# Shaping a minibinder against a TipAS domain

The target was a TipAS antibiotic-recognition domain-containing protein from Paenibacillus, possibly just one domain of it. All structures and binding effects described here were computed, and none was measured.

Target sequence: MEPDKRGRDSGPAGSNVTEQDVLTQLGGESETQESQHKMQLWTKEDYLRSQREIDQINRDLKAAIEEGHHPGAPQVQRIIRRHYEWMSRYYTPSAMVYIGLGNLYVEQTEHKQLFTAYHPQLPVFLRDGMIIFAERELM

Starting design: EEEEEEEESEEEEDEAFQEIKDELLKELNRALRRVIREALRTGNISPEDLREAVGVELLANITIVNYKIYQALLELEERR

The two are predicted to dock like this:
């Protein structure tokens, strides 16, 4: 008499992700929903203020490049912290998200063009600074 | 007469701002869902990796959305 081999359970280490699991994760993660909700409620003044803040961050990074600072230098890392905090108003990045964002800035044409307009080296400089920040502060 | 034209222009600018914002936020939402659907179609992504990809996509678009709305507002003012 052999027992039926139906005692197999889906272990907690299951690798399959269903659409429902993802939708539950997105719906259950209030951060992404709150980010989009905040943006839906923002006024013109909110967007202008946000744009002025990121513009100044990018200009400060441009100045750091022109002064010959390394992306890991303390004064540059203070500017990168302002960038991290600006992003965190919308969605607090993990180390891997922040690194991925920095790489995207260099790889995606529209983002690369945005930062290049400030300085030709800014996409790479910003990405490198973000990677250093993530390694030092977010891991 | 001129004062009335300025008021109508401001109302048109506000309506254009909302329309542009709504369209860009819809585009962001479509981009996030596209990332999710592609991951599910391939079947090769862990929940953690998917969450990270969604986070990257969200934050990447926030900078662009801010910038595009700002540029659109500048263009609307130039047309008036």
């Amino acid at each position: 008499m052999e027992p039926d081999k139906r005692g197999r359970d889906s272990g907690p280490a299951g690798s399959n992700v269903t659409e429902q699991d993802v939708l539950t994760q997105l719906g259950g993660e209030s951060e992404t929903q709150e980010s989009q909700h905040k943006m839906q409620l923002w006024t013109k003044e909110d967007y202008l203020r946000s744009q002025r803040e990121i513009d100044q961050i990018n200009r400060d990074l441009k100045a750091a490049i022109e002064e010959g600072h390394h992306p890991g230098a303390p004064q540059v890392q203070r500017i990168i912290r302002r960038h991290y905090e600006w992003m965190s108003r919308y969605y607090t990045p993990s180390a891997m998200v922040y690194i991925g964002l920095g790489n995207l800035y260099v790889e995606q044409t529209e983002h690369k063009q945005l930062f290049t307009a400030y300085h030709p080296q800014l996409p790479v400089f910003l990405r490198d600074g973000m990677i250093i920040f993530a390694e030092r502060e977010l891991m | 007469e001129e004062e009335e034209e300025e008021e109508e222009s401001e109302e048109e600018e506000d309506e254009a701002f909302q329309e542009i914002k709504d369209e860009l936020l819809k585009e962001l939402n479509r981009a996030l869902r596209r990332v999710i659907r592609e991951a599910l179609r391939t079947g090769n992504i862990s929940p953690e990796d998917l969450r990270e990809a969604v986070g990257v996509e969200l934050l990447a678009n926030i900078t662009i959305v801010n910038y595009k709305i700002y540029q659109a507002l500048l263009e609307l003012e130039e047309r008036r």

The 80-residue binder met a mostly helical site with two helices. On its first helix, Asp14 formed a salt bridge with target Lys44, Lys21 and Asp22 hydrogen-bonded to target Gln40, and Ile36 and Leu40 rested against target Val22. On its second, Leu59 sat among target Met87, Tyr91, Pro93 and Leu101, while Lys68 paired with target Glu110.

Every substitution below is in the binder, and each design was built on and compared with the running best.

## 1. Leu32→Met and Gly55→Pro

This pair came out behind in the prediction. On the first helix, Leu32 had grazed target Gln36, whereas methionine lay against target Thr32. On the second, proline pressed more firmly than glycine against target Tyr91 and Val97, but binder Val65 lost target Met39. Proline can strain a helix, though neither substitution was tested alone.

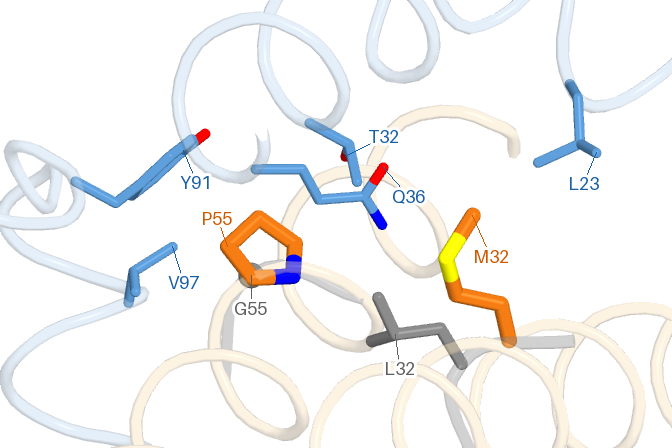
Gly55→Pro and Leu32→Met near target Thr32, Gln36, Tyr91 and Val97, with old side chains gray, new ones orange and target residues blue. Throughout, dashed lines are the polar contacts of just the one model drawn; the description keeps to bonds found in a majority of the models.

## 2. Thr63→Ser and Tyr70→Thr

These second-helix substitutions were predicted to be tolerated, leaving the running best in place. Serine, like threonine, only brushed target Met87 and Tyr105. At position 70, the shorter threonine kept target Gln51 but no longer reached Leu48, with no evident net cost to the pair.

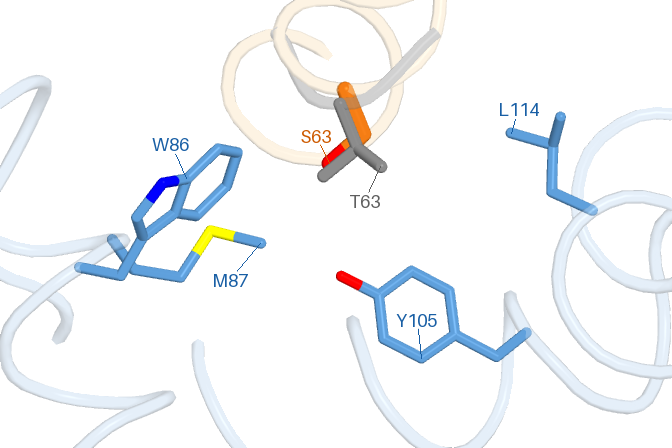
Thr63→Ser beside target Trp86, Met87, Tyr105 and Leu114.

## 3. Leu73→Ile

The predicted effect of Leu73→Ile was positive, and it was carried forward. Late in the second helix, leucine had touched target Lys44; isoleucine also reached target Leu48. Branching closer to the backbone may have suited this greasy patch better. Binder Arg37 also gained contact with target Glu19.

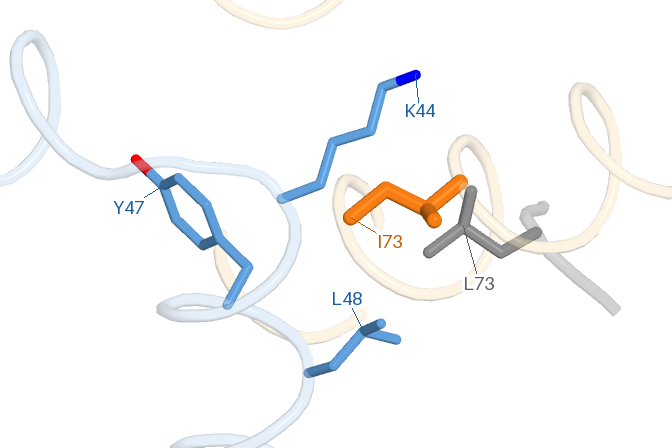
Leu73→Ile with target Lys44, Tyr47 and Leu48.

## 4. Tyr70→Leu

Leucine at position 70 came out behind in the prediction. It kept target Gln51 but gave up Leu48, and binder Leu50 lost target Leu26. Threonine had also given up Leu48 in a tolerated pair, so that loss alone is an incomplete explanation.

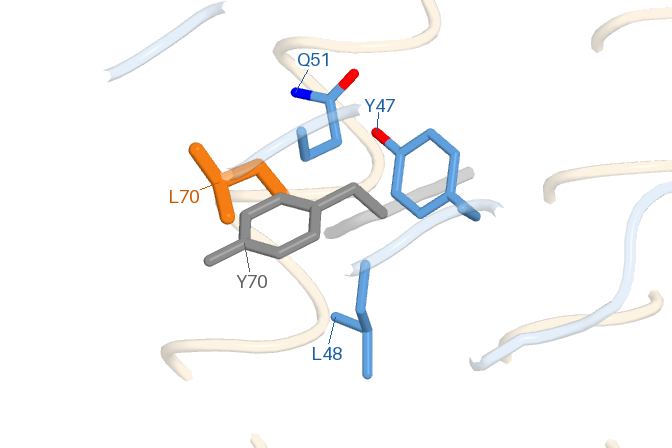
Tyr70→Leu with target Tyr47, Leu48 and Gln51.

## 5. Ile64→Phe

Ile64→Phe, on the second helix, was predicted to be damaging. The ring retained target Glu110 and His111 and added Leu114, and binder Arg33 gained a salt bridge to target Glu19. However, neighboring binder Thr63 lost its hydrogen bond to target Tyr105, suggesting that the extra bulk disturbed the local fit.

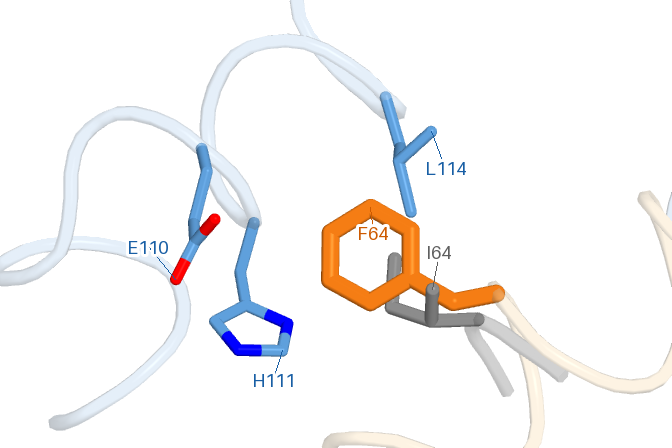
Ile64→Phe against target Glu110, His111 and Leu114.

## 6. Ile36→Ala

Alanine at this first-helix position had a negative predicted effect. It stayed against target Val22 and Leu23 but lost Glu19. Contacts formed elsewhere with target Leu26 and Thr18, while binder Ile62 left target Met39. A lone methyl group may have filled the space too poorly.

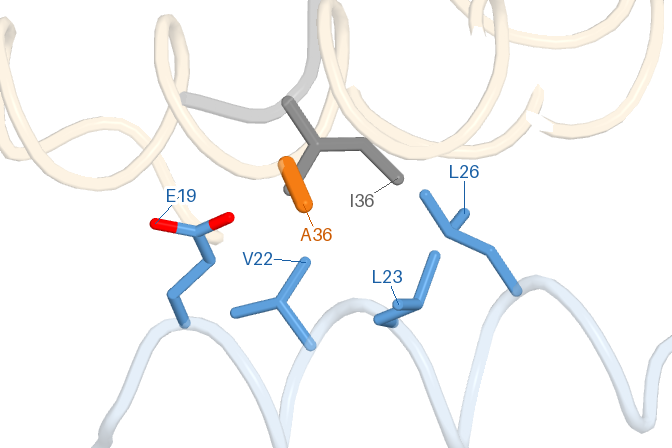
Ile36→Ala near target Glu19, Val22, Leu23 and Leu26.

## 7. Leu50→Pro and Leu59→Phe

Together, these second-helix substitutions came out far behind in the prediction. Proline kept target Val22 but traded Leu26 for Gln25. Phenylalanine kept target Met87, Tyr91 and Leu101 but lost Pro93. Binder Glu52 also left target Val97, and the binder's Thr63 lost its bond to target Tyr105. Proline, lacking a backbone hydrogen-bond donor, could have distorted the helix, but this design could not separate the two effects.

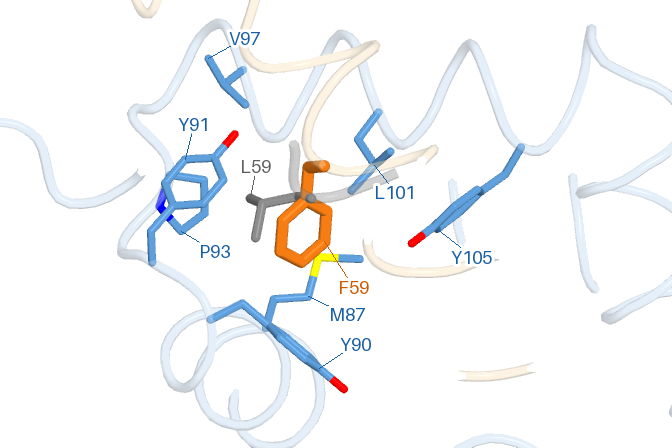
Leu59→Phe among target Met87, Tyr90, Tyr91, Pro93, Val97, Leu101 and Tyr105.

## 8. Ile36→Asn and Tyr67→Asn

The two asparagines finished about level in the prediction and were not kept. Asn36 touched target Val22 and Leu26, while Asn67, on the second helix, gave up tyrosine's contact with target Leu114. Binder Arg37 lost its salt bridge to target Glu19, but binder Ile45 gained a backbone hydrogen bond with target Val17, perhaps compensating. Position 36 apparently did not have to be hydrophobic in this setting.

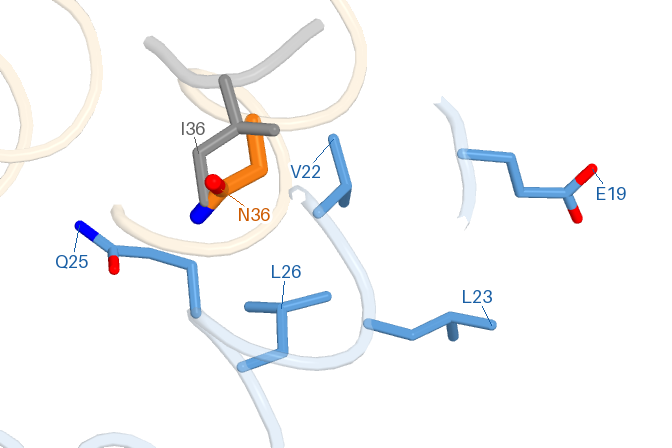
Ile36→Asn near target Glu19, Val22, Leu23, Gln25 and Leu26.

## 9. Gln18→Arg and Leu28→Phe

The predicted effect of this first-helix pair was negative. Arginine lost glutamine's faint touch on target Gln40 and found no lasting partner, while phenylalanine met target Gln36 less closely than leucine had. Binder Ile62 also lost target Met39. Both larger side chains thus made less contact, and either could have been responsible.

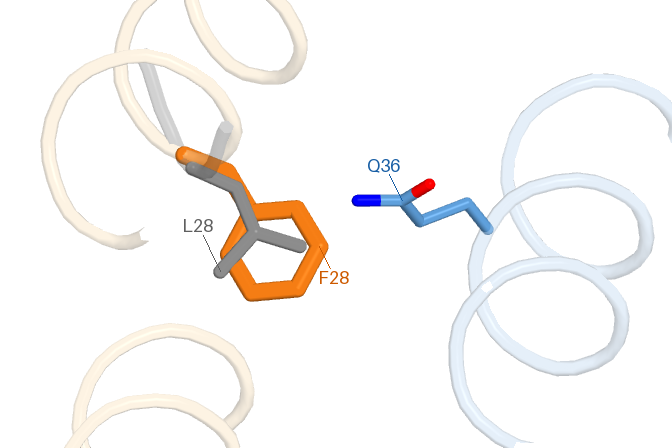
Leu28→Phe beside target Gln36.

## 10. Glu13→Tyr

Glu13→Tyr, early in the first helix, was predicted to be tolerated, without displacing the running best. A salt bridge to target Lys44 gave way to ring packing against the same lysine, and binder Arg80 came near that like charge. Lysine has a hydrocarbon stem as well as a charged tip, which may explain why either partner served.

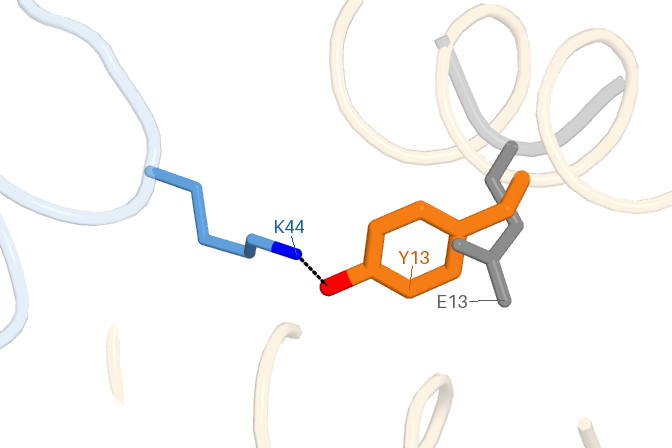
Glu13→Tyr beside target Lys44.

## 11. Arg33→Ile

Isoleucine at position 33 was predicted to be advantageous and joined the running best. Arginine had only skimmed target Glu19 and Leu23, whereas isoleucine settled against target Val22. Along the same first helix, binder Leu32 and Ile36 gained target Leu26, although some contacts with target Glu19 and Leu23 lapsed and binder Leu50 left Leu26. A compact nonpolar side chain probably suited this hydrophobic face better than a long charged one.

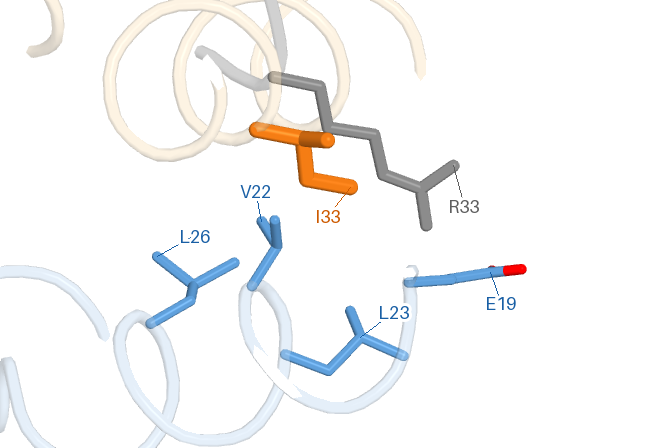
Arg33→Ile with target Glu19, Val22, Leu23 and Leu26.

## 12. Arg41→Ile and Leu58→Val

This combination came out behind in the prediction. Ile41, on the first helix, firmed up arginine's marginal contact with target Val17. Val58, on the second, kept leucine's partners, target Thr32 and Tyr91. These contacts do not explain the decline.

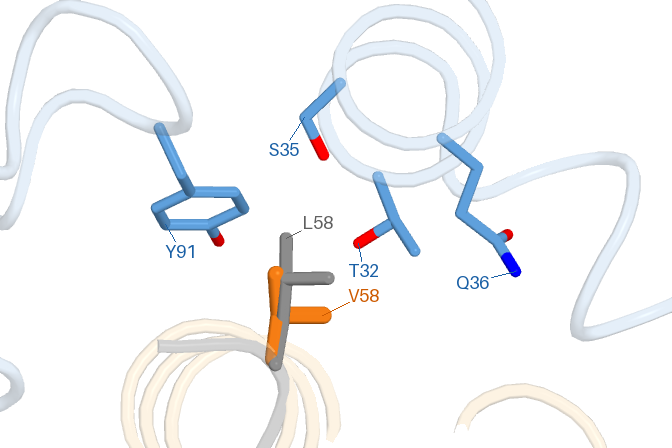
Leu58→Val near target Thr32, Ser35, Gln36 and Tyr91.

## 13. Glu52→Asp and Leu59→Phe

This second-helix pair came out ahead in the prediction, and both substitutions were carried forward. The shorter aspartate left target Met96, kept Val97 and hydrogen-bonded to Ser94. Phenylalanine retained all of leucine's partners and added target Tyr90 and Val97, plausibly filling the hydrophobic pocket more fully. Binder Leu28 also gained target Met39.

Neither substitution can take sole credit. Still, Phe59 had also appeared in design 7, so the large setback there probably reflected Pro50 or the different context.

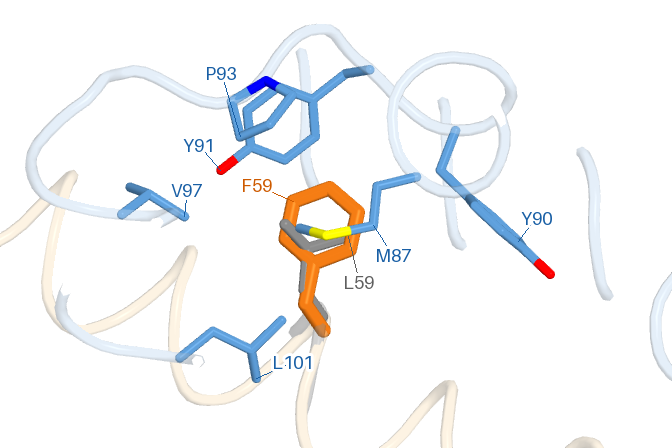
Leu59→Phe among target Met87, Tyr90, Tyr91, Pro93, Val97 and Leu101.

## 14. Glu57→Lys

Reversing this second-helix charge was predicted to be damaging. Neither side chain made lasting contact with the target, yet binder Asp52 lost its bond to target Ser94 and binder Leu40 left target Asp21. The effect may have been indirect, through electrostatics or the binder's own structure.

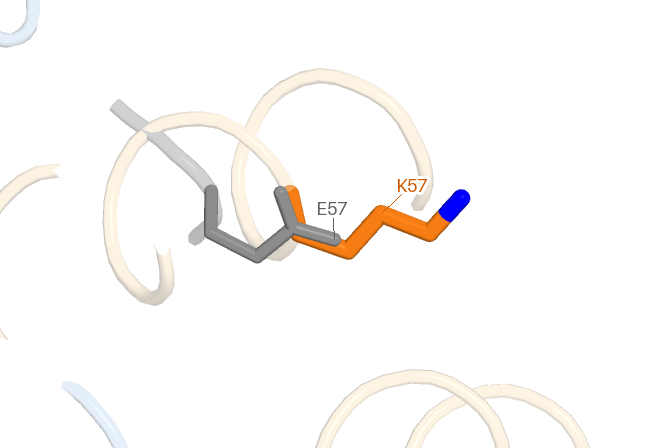
Glu57→Lys, with no target residue close enough to be drawn.

## 15. Gly55→Ala

With alanine at position 55, the predicted effect was negative. Glycine had lightly touched target Tyr91 and Val97; alanine pressed against Val97. Binder Arg51 gained a salt bridge to target Glu29, but binder Leu28 and Leu32 lost contacts with target Met39, Leu26 and Gln36. Even a methyl group may have shifted the binder, consistent with the setback in the design containing Pro55.

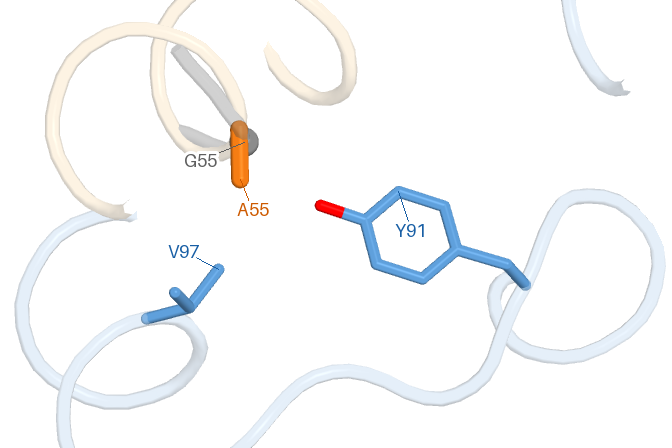
Gly55→Ala beside target Tyr91 and Val97.

## 16. Phe59→Tyr

Phe59→Tyr came out far behind in the prediction. The added hydroxyl came with a hydrogen bond to the backbone of target Tyr91, but the ring lost Tyr90, and binder Asp52 lost target Ser94. The new bond probably could not repay the cost of fitting a polar group into this hydrophobic pocket.

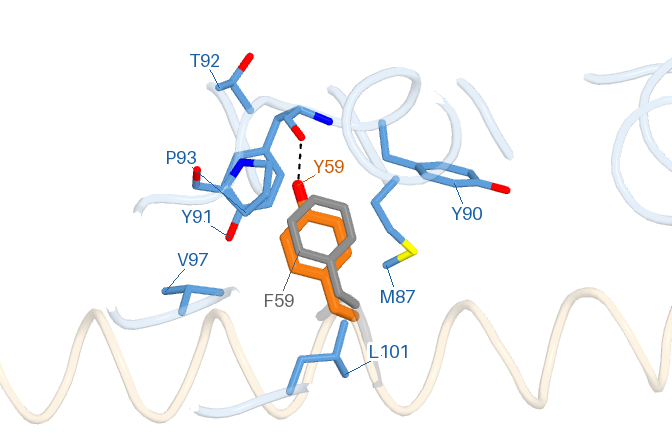
Phe59→Tyr among target Met87, Tyr90, Tyr91, Thr92, Pro93, Val97 and Leu101.

## The final design

The overall best was design 13, carrying Arg33→Ile, Glu52→Asp, Leu59→Phe and Leu73→Ile. It came out far ahead of the start in the prediction, with a confidently modelled interface.

Final sequence: EEEEEEEESEEEEDEAFQEIKDELLKELNRALIRVIREALRTGNISPEDLRDAVGVELFANITIVNYKIYQAILELEERR

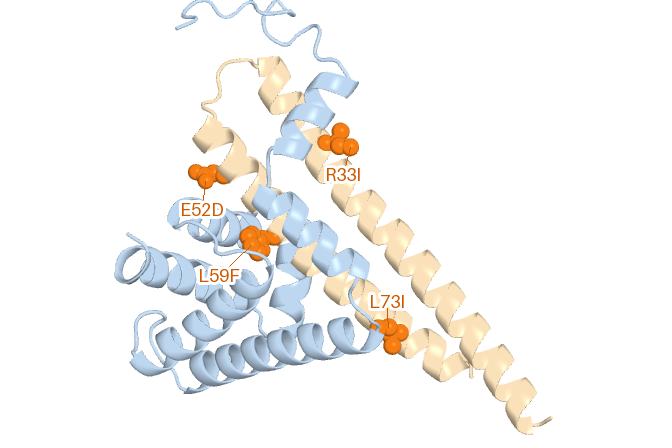
The final complex, with the target pale blue, the binder pale orange and side chains that differ from the start as orange spheres.

## What this target wants from a binder

The predictions favored well-fitted nonpolar side chains in three places: binder Phe59 in the pocket around target Met87, Tyr90 and Leu101; binder Ile33, alongside Ile36 and Leu40, against target Val22; and binder Ile73 against target Lys44 and Leu48. Support for Phe59 over leucine came only together with Asp52, which bonded to target Ser94.

Polar contacts framed these patches in the final model, including binder Asp14 with target Lys44, binder Thr63 with target Tyr105, and binder Lys68 with target Glu110, though their individual value was not isolated.

The predictions favored keeping binder Gly55, Glu57, Ile64 and Tyr70. They disfavored tyrosine at 59 strongly, along with alanine at 36 or 55, lysine at 57, phenylalanine at 64 and leucine at 70. Both designs that introduced a helical proline also fell behind. An added contact was no guarantee of better predicted binding, especially when existing contacts loosened elsewhere.